# Side-chain swaps in an antibody Fv against a GNAT family N-acetyltransferase

The target is a bacterial GNAT family N-acetyltransferase.

Target sequence: MEIAYSFDRIPTAQQIIELYNAAGLPRPTHDEKRIQQMYENSNLVVTAWVGEQLVGVSRCITDWVWSCYLADLAVSPDHKTTGIGKRLIELTKEKVGEQTMILLLSVPTAMEYYPKVGFSKENRSFIIHREK

Starting Fv, numbered sequentially along each chain: VH: QVQLVQSGAEVKKPGASVKVSCKAFGYTFTDDSIHWVRQAPGQGLEWVGWIEPNSGFTRYAQKFQGRVTMTRDTSISTAYMELSRLRSDDTAVYYCARIEDEVYAGLDSWGQGTMVTVSS VL: DIQMTQSPSSVSASVGDRVTIACQASQYINSFLNWYQQRPGKAPQLLIYKASNLQSGVPSRFSGSGSGTDFTLTINSLQPEDFATYYCQQSLTETRTFGGGTKLEIK

Predicted structure:
Amino acid sequence: MEIAYSFDRIPTAQQIIELYNAAGLPRPTHDEKRIQQMYENSNLVVTAWVGEQLVGVSRCITDWVWSCYLADLAVSPDHKTTGIGKRLIELTKEKVGEQTMILLLSVPTAMEYYPKVGFSKENRSFIIHREK
Amino acid sequence: QVQLVQSGAEVKKPGASVKVSCKAFGYTFTDDSIHWVRQAPGQGLEWVGWIEPNSGFTRYAQKFQGRVTMTRDTSISTAYMELSRLRSDDTAVYYCARIEDEVYAGLDSWGQGTMVTVSS
Amino acid sequence: DIQMTQSPSSVSASVGDRVTIACQASQYINSFLNWYQQRPGKAPQLLIYKASNLQSGVPSRFSGSGSGTDFTLTINSLQPEDFATYYCQQSLTETRTFGGGTKLEIK
Repeated sequence: MEIAYSFDRIPTAQQIIELYNAAGLPRPTHDEKRIQQMYENSNLVVTAWVGEQLVGVSRCITDWVWSCYLADLAVSPDHKTTGIGKRLIELTKEKVGEQTMILLLSVPTAMEYYPKVGFSKENRSFIIHREK
Repeated sequence: QVQLVQSGAEVKKPGASVKVSCKAFGYTFTDDSIHWVRQAPGQGLEWVGWIEPNSGFTRYAQKFQGRVTMTRDTSISTAYMELSRLRSDDTAVYYCARIEDEVYAGLDSWGQGTMVTVSS
Repeated sequence: DIQMTQSPSSVSASVGDRVTIACQASQYINSFLNWYQQRPGKAPQLLIYKASNLQSGVPSRFSGSGSGTDFTLTINSLQPEDFATYYCQQSLTETRTFGGGTKLEIK
């Protein structure tokens, strides 16, 4: 099956929740309205599809000229060996351009993945954790 | 082959609303976004907004925010644009269009256009 | 919304001429710019996407260039069918604004 990528195709909240749960991405998937609001307030979403099935997503918030926060990257476990994650990152980088840094917080299980797809570890980050 | 077929011409009075339809053929309707673009007589193209048919997600040009609503009915592969509180400068041909190549292509398939005339 | 400024607003040229049309964005749009051709009485047709890539079926006499904020459409050796109006459109952000158009008329 051919994988189709899109900057303009938007998943439903239910499609997102199914992908996040399958991929093990720890997001509030029990709260459909919160998931929907996360996407409504993101301005760069890159998706990967097999037919009508969502198989990958990169959700970002960016100013287009300096900063891009890659908030979520999820790939269906059924397609993990097909390079979808790398392609989503490449498309995100191409869209935001060479003036824009891409910054993310890795889940512990992906700490070795991101250097393989072009990220450098950053020692200057600070976080105030969510309380909910 | 891809085809977008729009509803027929409309004549409206100021203050009324108009709803234009765009029926898609030759592709899976939910795969591609539908954009709406208008053109006043003798004028250039003006982007109105877009709808993503799978989710129903919309974005509108700021000029139209609060007056335009875009919807779709996936069971009949049809997108709609409704413009309210019409005034004479809304007289234009309204086009729907879609993107074939989701990542790099522009609007590669266009409807035939729908003339909307607003006159007292 | 990002504003797109085209110049000139019209140009007269003869068959065989070379014509250039400029498009300027109000802010950085990388290479996310499309060009459209519209013949009188017809819907627009996509000509070039992502600044320099020809849409399938478009003759090689058309070319596009530029990045950042300044873009150019070039038509080499004009043909009778090229007399039309040309529009640029930014596609970086979700609001896909168009330029004002450039009308290419036969001299």

All structures and binding changes here are computational predictions, not experimental observations.

## Round 1: heavy Glu52Asn

The predicted affinity of the heavy Glu52Asn variant comes out behind that of the starting design, which remains the incumbent. Heavy Glu52 lies against target Arg9 and Ile10 and hydrogen-bonds to the Ile10 backbone. Asparagine is shorter and neutral, so it may lose both that reach and the attraction to the arginine. The variant has no reliable pose to confirm this.

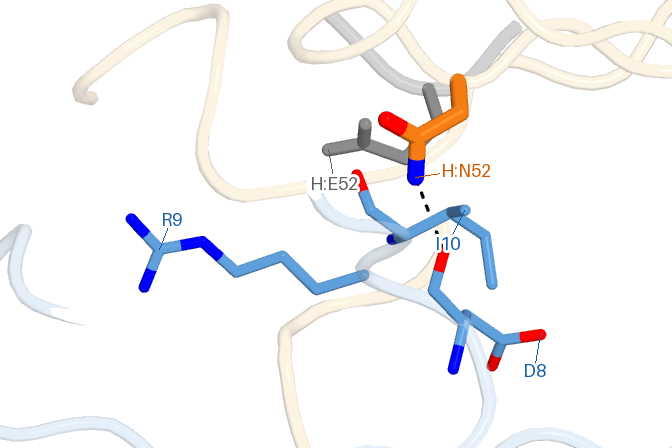
Heavy Glu52Asn beside target Asp8, Arg9 and Ile10, with the old side chain gray, the new one orange and target residues blue. Only one of the repeated predictions is pictured each time, with dashes for its possible hydrogen bonds; some don't hold up in repeat predictions, and the text doesn't count them.

## Round 2: light Arg96Leu

With light Arg96Leu introduced, predicted affinity falls sharply. In the incumbent, this CDR-L3 arginine forms a salt bridge with target Asp8, while the leucine variant cannot be placed with confidence. A hydrocarbon side chain probably leaves the target's carboxylate without a partner.

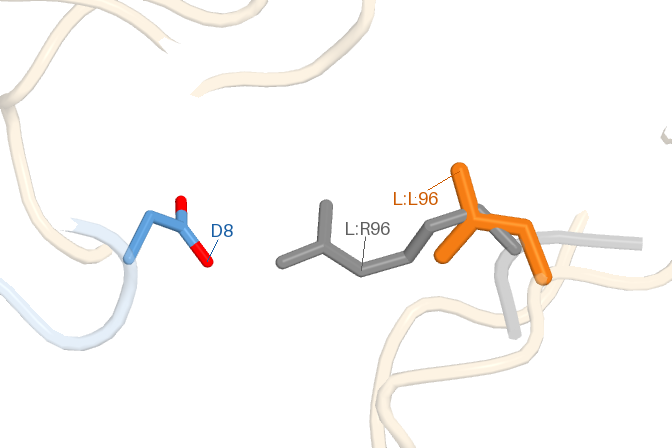
Light Arg96Leu beside target Asp8.

## Round 3: heavy Asp31Leu/light Ser91Tyr

Heavy Asp31Leu/light Ser91Tyr is predicted to weaken binding greatly. Heavy Asp31 makes a salt bridge with target Arg9, which leucine cannot do. Light Ser91 hydrogen-bonds to target Lys95 through its own backbone. The variant yields no dependable structure, and this round alone cannot divide the loss between the swaps.

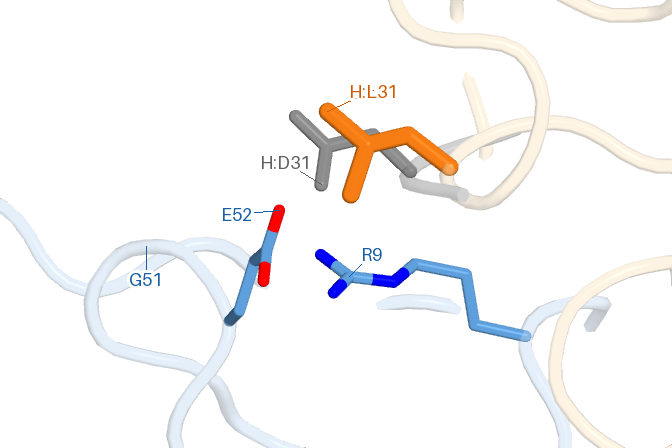
Heavy Asp31Leu beside target Arg9, Gly51 and Glu52.

## Round 4: heavy Glu102Asp

Set against the incumbent, the heavy Glu102Asp variant comes out far behind in computed affinity. Heavy Glu102, in CDR-H3, rests on target Ser6 and shares a backbone-to-backbone hydrogen bond with target Phe7. Aspartate keeps the charge but is one methylene shorter, which suggests that reach or loop shape matters here. The variant's placement is too uncertain to say which.

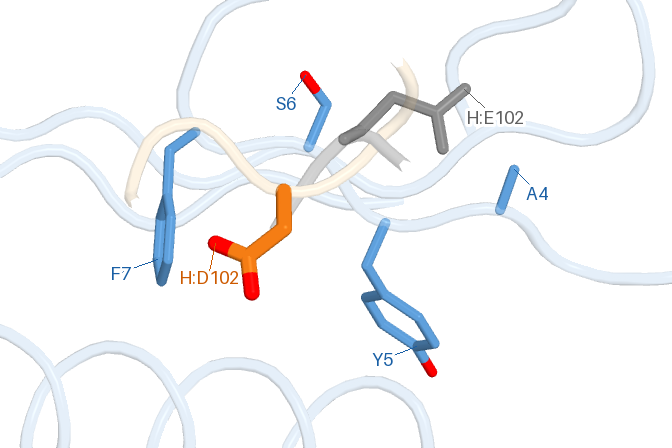
Heavy Glu102Asp, laid onto the earlier design's pose, with target Tyr5, Ser6 and Phe7.

## Round 5: light Ser91Tyr

With light Ser91Tyr introduced alone, predicted affinity holds about steady, and the incumbent stays. The hydrogen bond to target Lys95 survives, as a bond made by the backbone can. Light Glu94 gains contact with target Asn43, while heavy Glu102 loses its backbone bond to target Phe7. Since the tyrosine is tolerated, heavy Asp31Leu is the likelier cause of the loss in round 3.

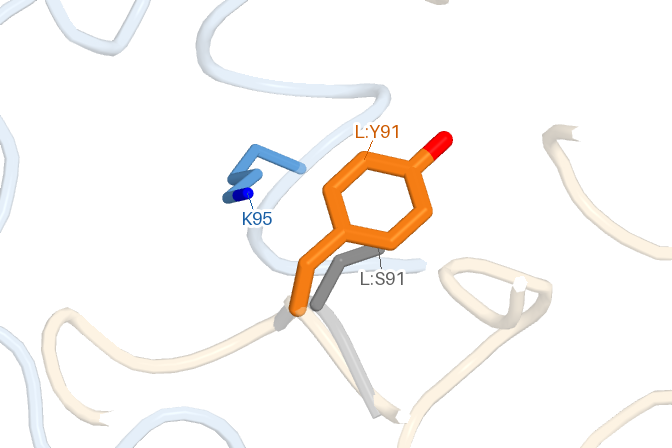
Light Ser91Tyr beside target Lys95.

## Round 6: light Leu92Asp

Light Leu92Asp severely weakens modelled binding. Light Leu92 nestles against target Trp64 and Lys95, and its backbone hydrogen-bonds to that lysine. With aspartate, no convincing complex emerges. An acid might seem to suit a neighboring lysine, but this spot appears to need a nonpolar surface against the tryptophan ring and the lysine's carbon chain.

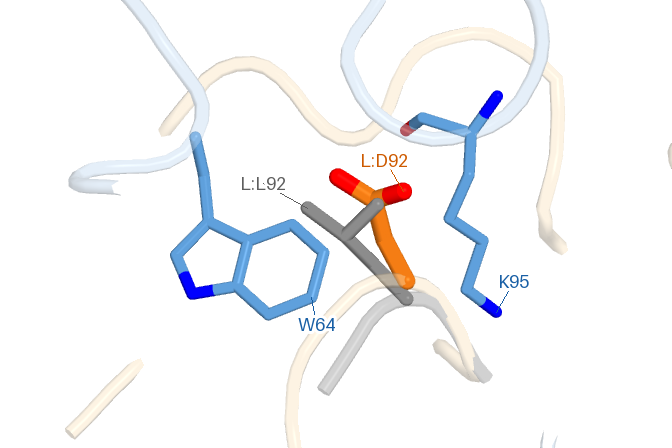
Light Leu92Asp beside target Trp64 and Lys95.

## Round 7: heavy Tyr104Phe/light Leu92Asp

The predicted affinity of the heavy Tyr104Phe/light Leu92Asp variant trails the incumbent's by a wide margin. Heavy Tyr104 touches and hydrogen-bonds to target Glu94, and phenylalanine keeps the ring but drops the hydroxyl. The pose is again unresolved. Light Leu92Asp is damaging enough by itself that the effect of the phenylalanine cannot be read.

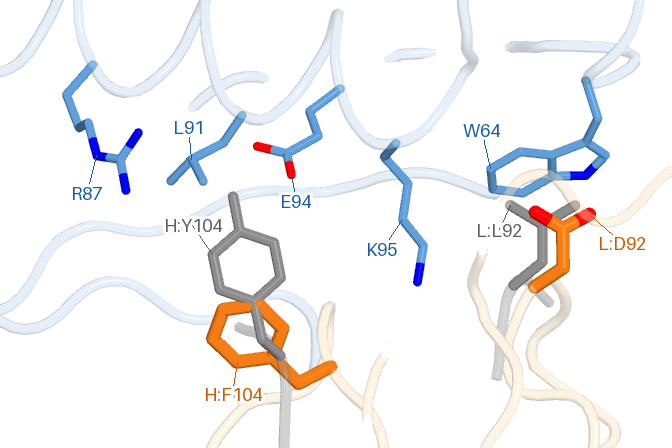
Heavy Tyr104Phe/light Leu92Asp, laid onto the earlier design's pose, with target Trp64, Glu94 and Lys95.

## Round 8: heavy Phe57Leu/light Phe32Trp

With heavy Phe57Leu/light Phe32Trp introduced, predicted affinity rises, and this variant becomes the incumbent. Heavy Leu57 meets target Ile10 and Glu40, as the phenylalanine does. Light Trp32, in CDR-L1, retains contact with target Glu94 and Lys95, extends to target Phe7 and adds a hydrogen bond to the Lys95 backbone. The larger ring and its NH donor offer a plausible explanation, although neither swap is tested alone.

Elsewhere, light Glu94 picks up target Asn43, and light Arg96 comes near the like charge of target Lys95. Heavy Trp50 loses contact with target Asp8, and light Asn30 loses its bond to the target Glu94 backbone.

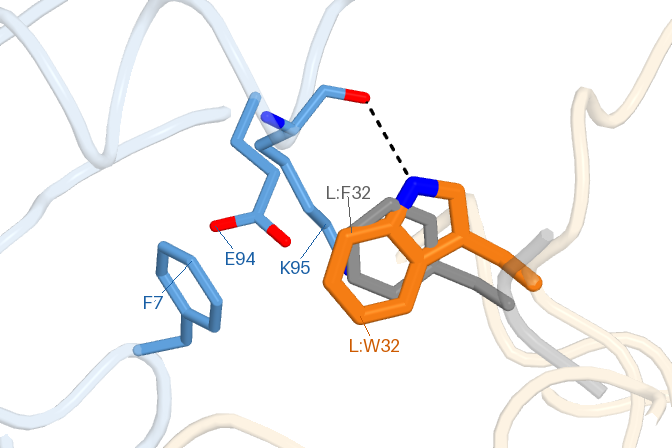
Light Phe32Trp beside target Phe7, Glu94 and Lys95.

## Round 9: heavy Thr28His/heavy Arg59Asn

Heavy Thr28His/heavy Arg59Asn is expected to weaken binding greatly. In the incumbent, heavy Thr28 only grazes target Glu52, whereas heavy Arg59 hydrogen-bonds to the backbone of target Glu40 and Ser42. Asparagine is probably too short to make those bonds, but with two swaps and no trustworthy pose, the cause stays open.

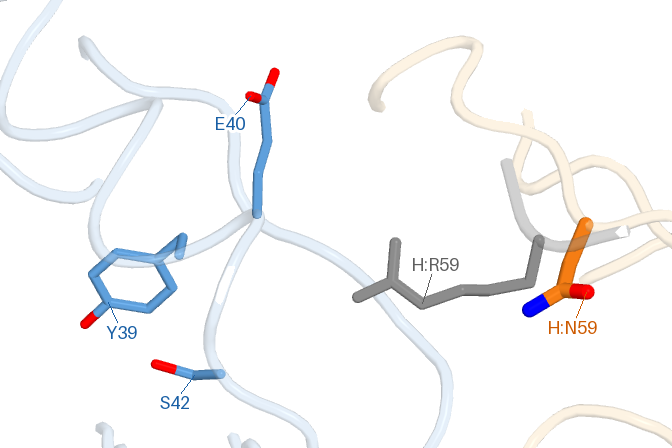
Heavy Arg59Asn beside target Tyr39, Glu40 and Ser42.

## Round 10: light Thr93Tyr

The computed affinity of the light Thr93Tyr variant comes out behind the incumbent's. Both residues lie against target Trp64, but the neighbors change: light Leu92 loses its backbone bond to target Lys95, and light Glu94 loses target Asn43. The bulky ring may shift CDR-L3, at a cost that outweighs any relief from light Arg96 no longer sitting near that lysine.

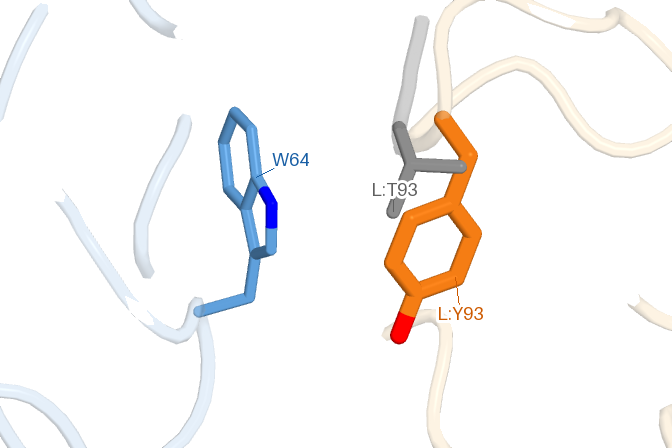
Light Thr93Tyr beside target Trp64.

## Round 11: heavy Asn54Trp

With heavy Asn54Trp introduced, modelled affinity drops steeply. Heavy Asn54, in CDR-H2, hydrogen-bonds to target Gln15 and to the backbone of target Ile10. The variant has no well-defined binding mode. A large indole likely can neither fit the amide's space nor reproduce its two bonds.

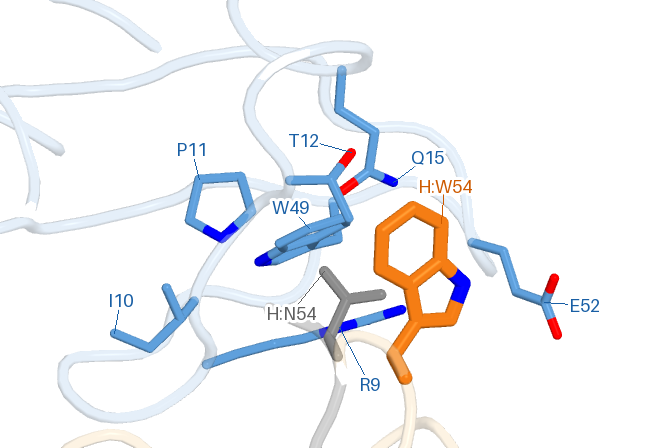
Heavy Asn54Trp among target Ile10, Pro11, Thr12, Gln15 and Trp49.

## Round 12: heavy Glu102Asp/light Trp32Phe

Heavy Glu102Asp/light Trp32Phe weakens predicted binding by a large margin. Returning to phenylalanine removes the indole that reaches target Phe7 and bonds to the target Lys95 backbone. The aspartate, costly in round 4, may suffice to explain the loss, yet heavy Glu102 now only brushes target Tyr5 and Asp8, so its contacts do not show why. The variant cannot be reliably positioned.

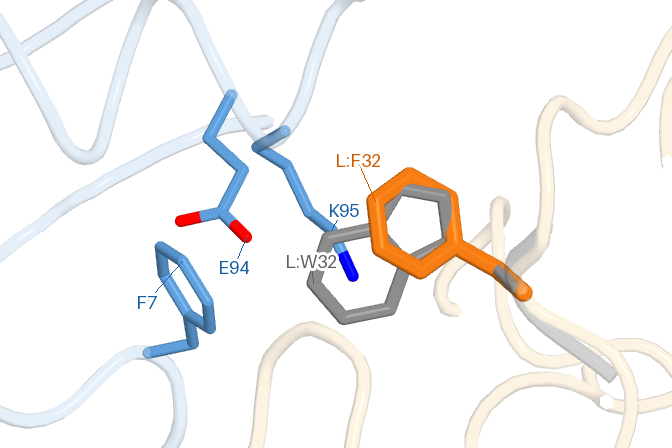
Light Trp32Phe, laid onto the earlier design's pose, with target Phe7, Glu94 and Lys95.

## Round 13: heavy Ala105Glu

The predicted affinity of the heavy Ala105Glu variant comes out ahead, making it the new incumbent. Alanine at this CDR-H3 position has no consistent contact with the target. Glutamate lies against target Phe7 and forms a salt bridge with target Lys95, which apparently outweighs its closeness to the negative charge of target Asp8.

Heavy Glu102 also gains a hydrogen bond to target Ser6, and light Asn30 recovers its bond to the target Glu94 backbone. In exchange, heavy Val103 loses contact with target Ser6, and heavy Tyr104 lets go of target Glu94.

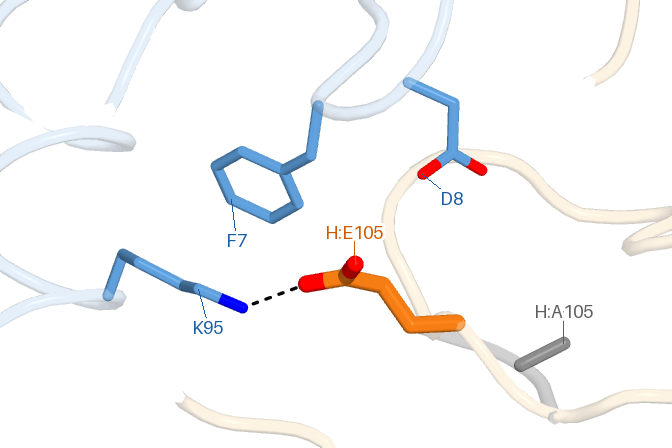
Heavy Ala105Glu beside target Phe7, Asp8 and Lys95.

## Round 14: heavy Thr30Ile

With heavy Thr30Ile introduced, computed affinity stays about level, and the swap is not kept. The threonine skims target Arg9 and Glu52, and isoleucine settles more fully against that glutamate. Nonpolar contact with a charged residue seems to add little here.

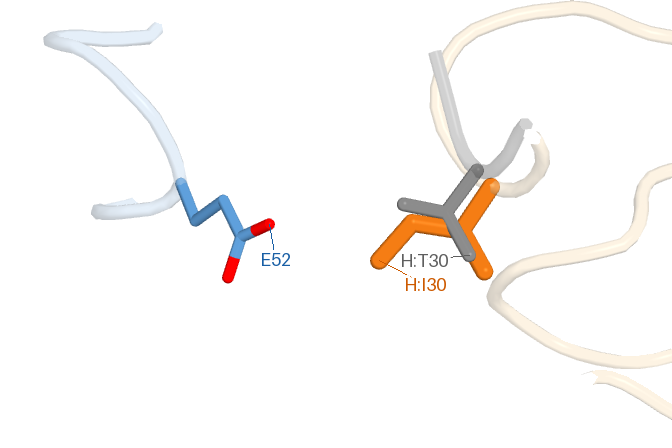
Heavy Thr30Ile beside target Glu52.

## Round 15: heavy Asp32His/heavy Ile99Ser

Heavy Asp32His/heavy Ile99Ser is predicted to weaken binding severely. Heavy Asp32 has no stable target contact, and histidine only just reaches target Asp8. Serine replaces the isoleucine's faint touch on Asp8 with a hydrogen bond. Meanwhile, heavy Glu102 loses both its packing and its hydrogen bond with target Ser6. The swaps may disturb the support of CDR-H3, but the contacts hardly explain so large a drop.

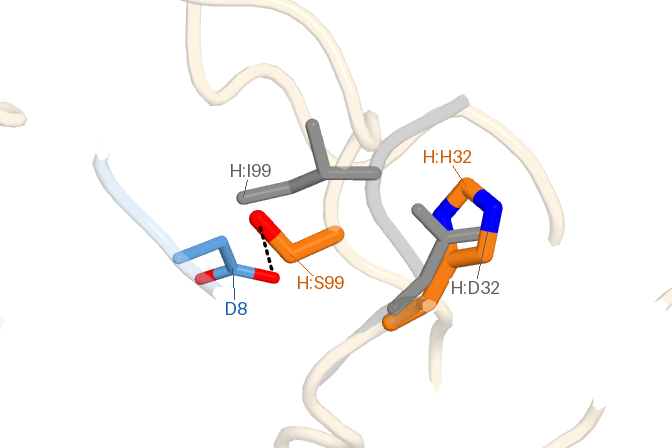
Heavy Asp32His/heavy Ile99Ser beside target Asp8.

## Round 16: heavy Ile99Ser/light Glu94Arg

Set against the incumbent, the heavy Ile99Ser/light Glu94Arg variant comes out behind in modelled affinity. This time heavy Ser99 makes no lasting target contact, and light Arg94 touches target Asn43 as the glutamate does. Packing is lost between heavy Leu57 and target Glu40, and between light Leu92 and target Lys95. The loss is milder than in round 15, hinting that heavy Asp32His contributes there, alone or together with the serine.

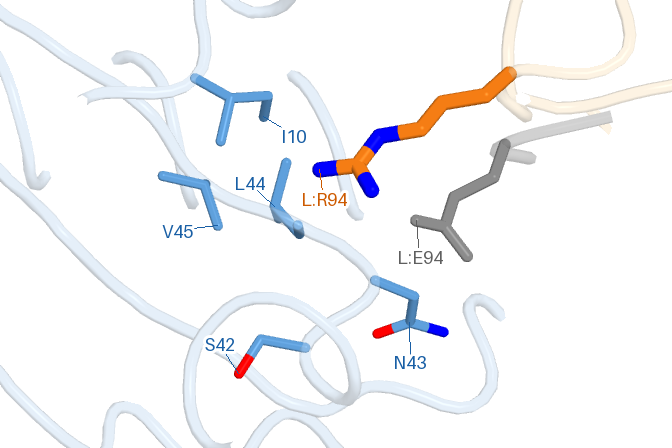
Light Glu94Arg beside target Ser42, Asn43 and Leu44.

## Round 17: light Glu94Arg

With light Glu94Arg introduced alone, predicted affinity falls. The arginine keeps contact with target Asn43 and adds a hydrogen bond to the target Ser42 backbone, while light Tyr28 gains target Val65. However, the same packing is lost as in round 16, along with the bond from light Asn30 to the target Glu94 backbone. The longer, oppositely charged side chain may gain its local bond by unsettling the wider interface, and it could account for round 16 without the serine.

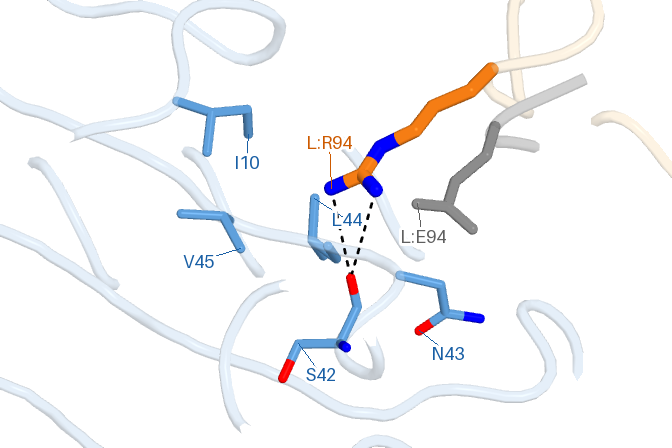
Light Glu94Arg among target Ile10, Ser42, Asn43, Leu44 and Val45.

## The final design

The best design is the incumbent from round 13, carrying heavy Phe57Leu/heavy Ala105Glu/light Phe32Trp. It is predicted to bind far better than the starting design, and its interface is modelled with confidence.

Final Fv: VH: QVQLVQSGAEVKKPGASVKVSCKAFGYTFTDDSIHWVRQAPGQGLEWVGWIEPNSGLTRYAQKFQGRVTMTRDTSISTAYMELSRLRSDDTAVYYCARIEDEVYEGLDSWGQGTMVTVSS VL: DIQMTQSPSSVSASVGDRVTIACQASQYINSWLNWYQQRPGKAPQLLIYKASNLQSGVPSRFSGSGSGTDFTLTINSLQPEDFATYYCQQSLTETRTFGGGTKLEIK

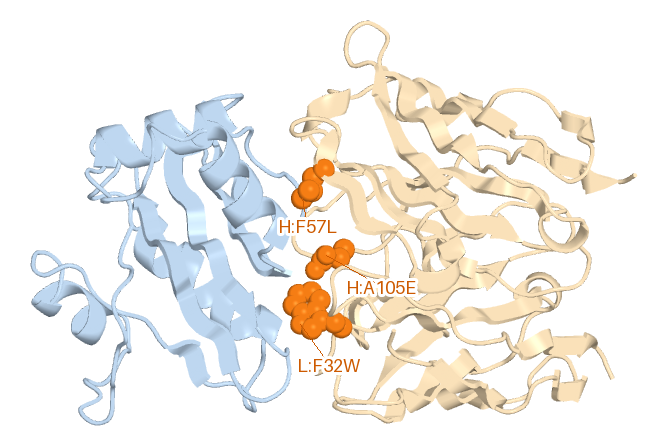
The whole final complex, with the target pale blue, the binder pale orange and the side chains that differ from the start as orange spheres.

## What this target wants

The predictions favor building around target Phe7, Glu94 and Lys95. A glutamate at heavy 105, touching the ring and pairing with the lysine, is the one gain traced to a single swap. Tryptophan at light 32 covers the same patch and is favored together with leucine at heavy 57. Light Lys50 pairs with target Glu94, heavy Val103 lies on target Tyr5 and Phe7, and light 92 appears to need a nonpolar side chain against target Trp64 and Lys95.

Along target Ser6 to Ile10, the predictions favor acids at heavy 31 and 52 beside target Arg9, a small amide at heavy 54, and glutamate over aspartate at heavy 102. They also support keeping arginine at light 96, although its starting salt bridge is not among the final contacts, and, less certainly, at heavy 59, where it reaches the target backbone.

The swaps to avoid are those that remove these charges, shorten heavy 102, put an acid at light 92 or arginine at light 94, or add a large ring at heavy 54 or light 93, as well as the pair heavy Asp32His/heavy Ile99Ser. Tyrosine at light 91 and isoleucine at heavy 30 are tolerated without benefit. A new hydrogen bond is no guarantee of better predicted binding, so each swap is best judged by what happens across the whole interface.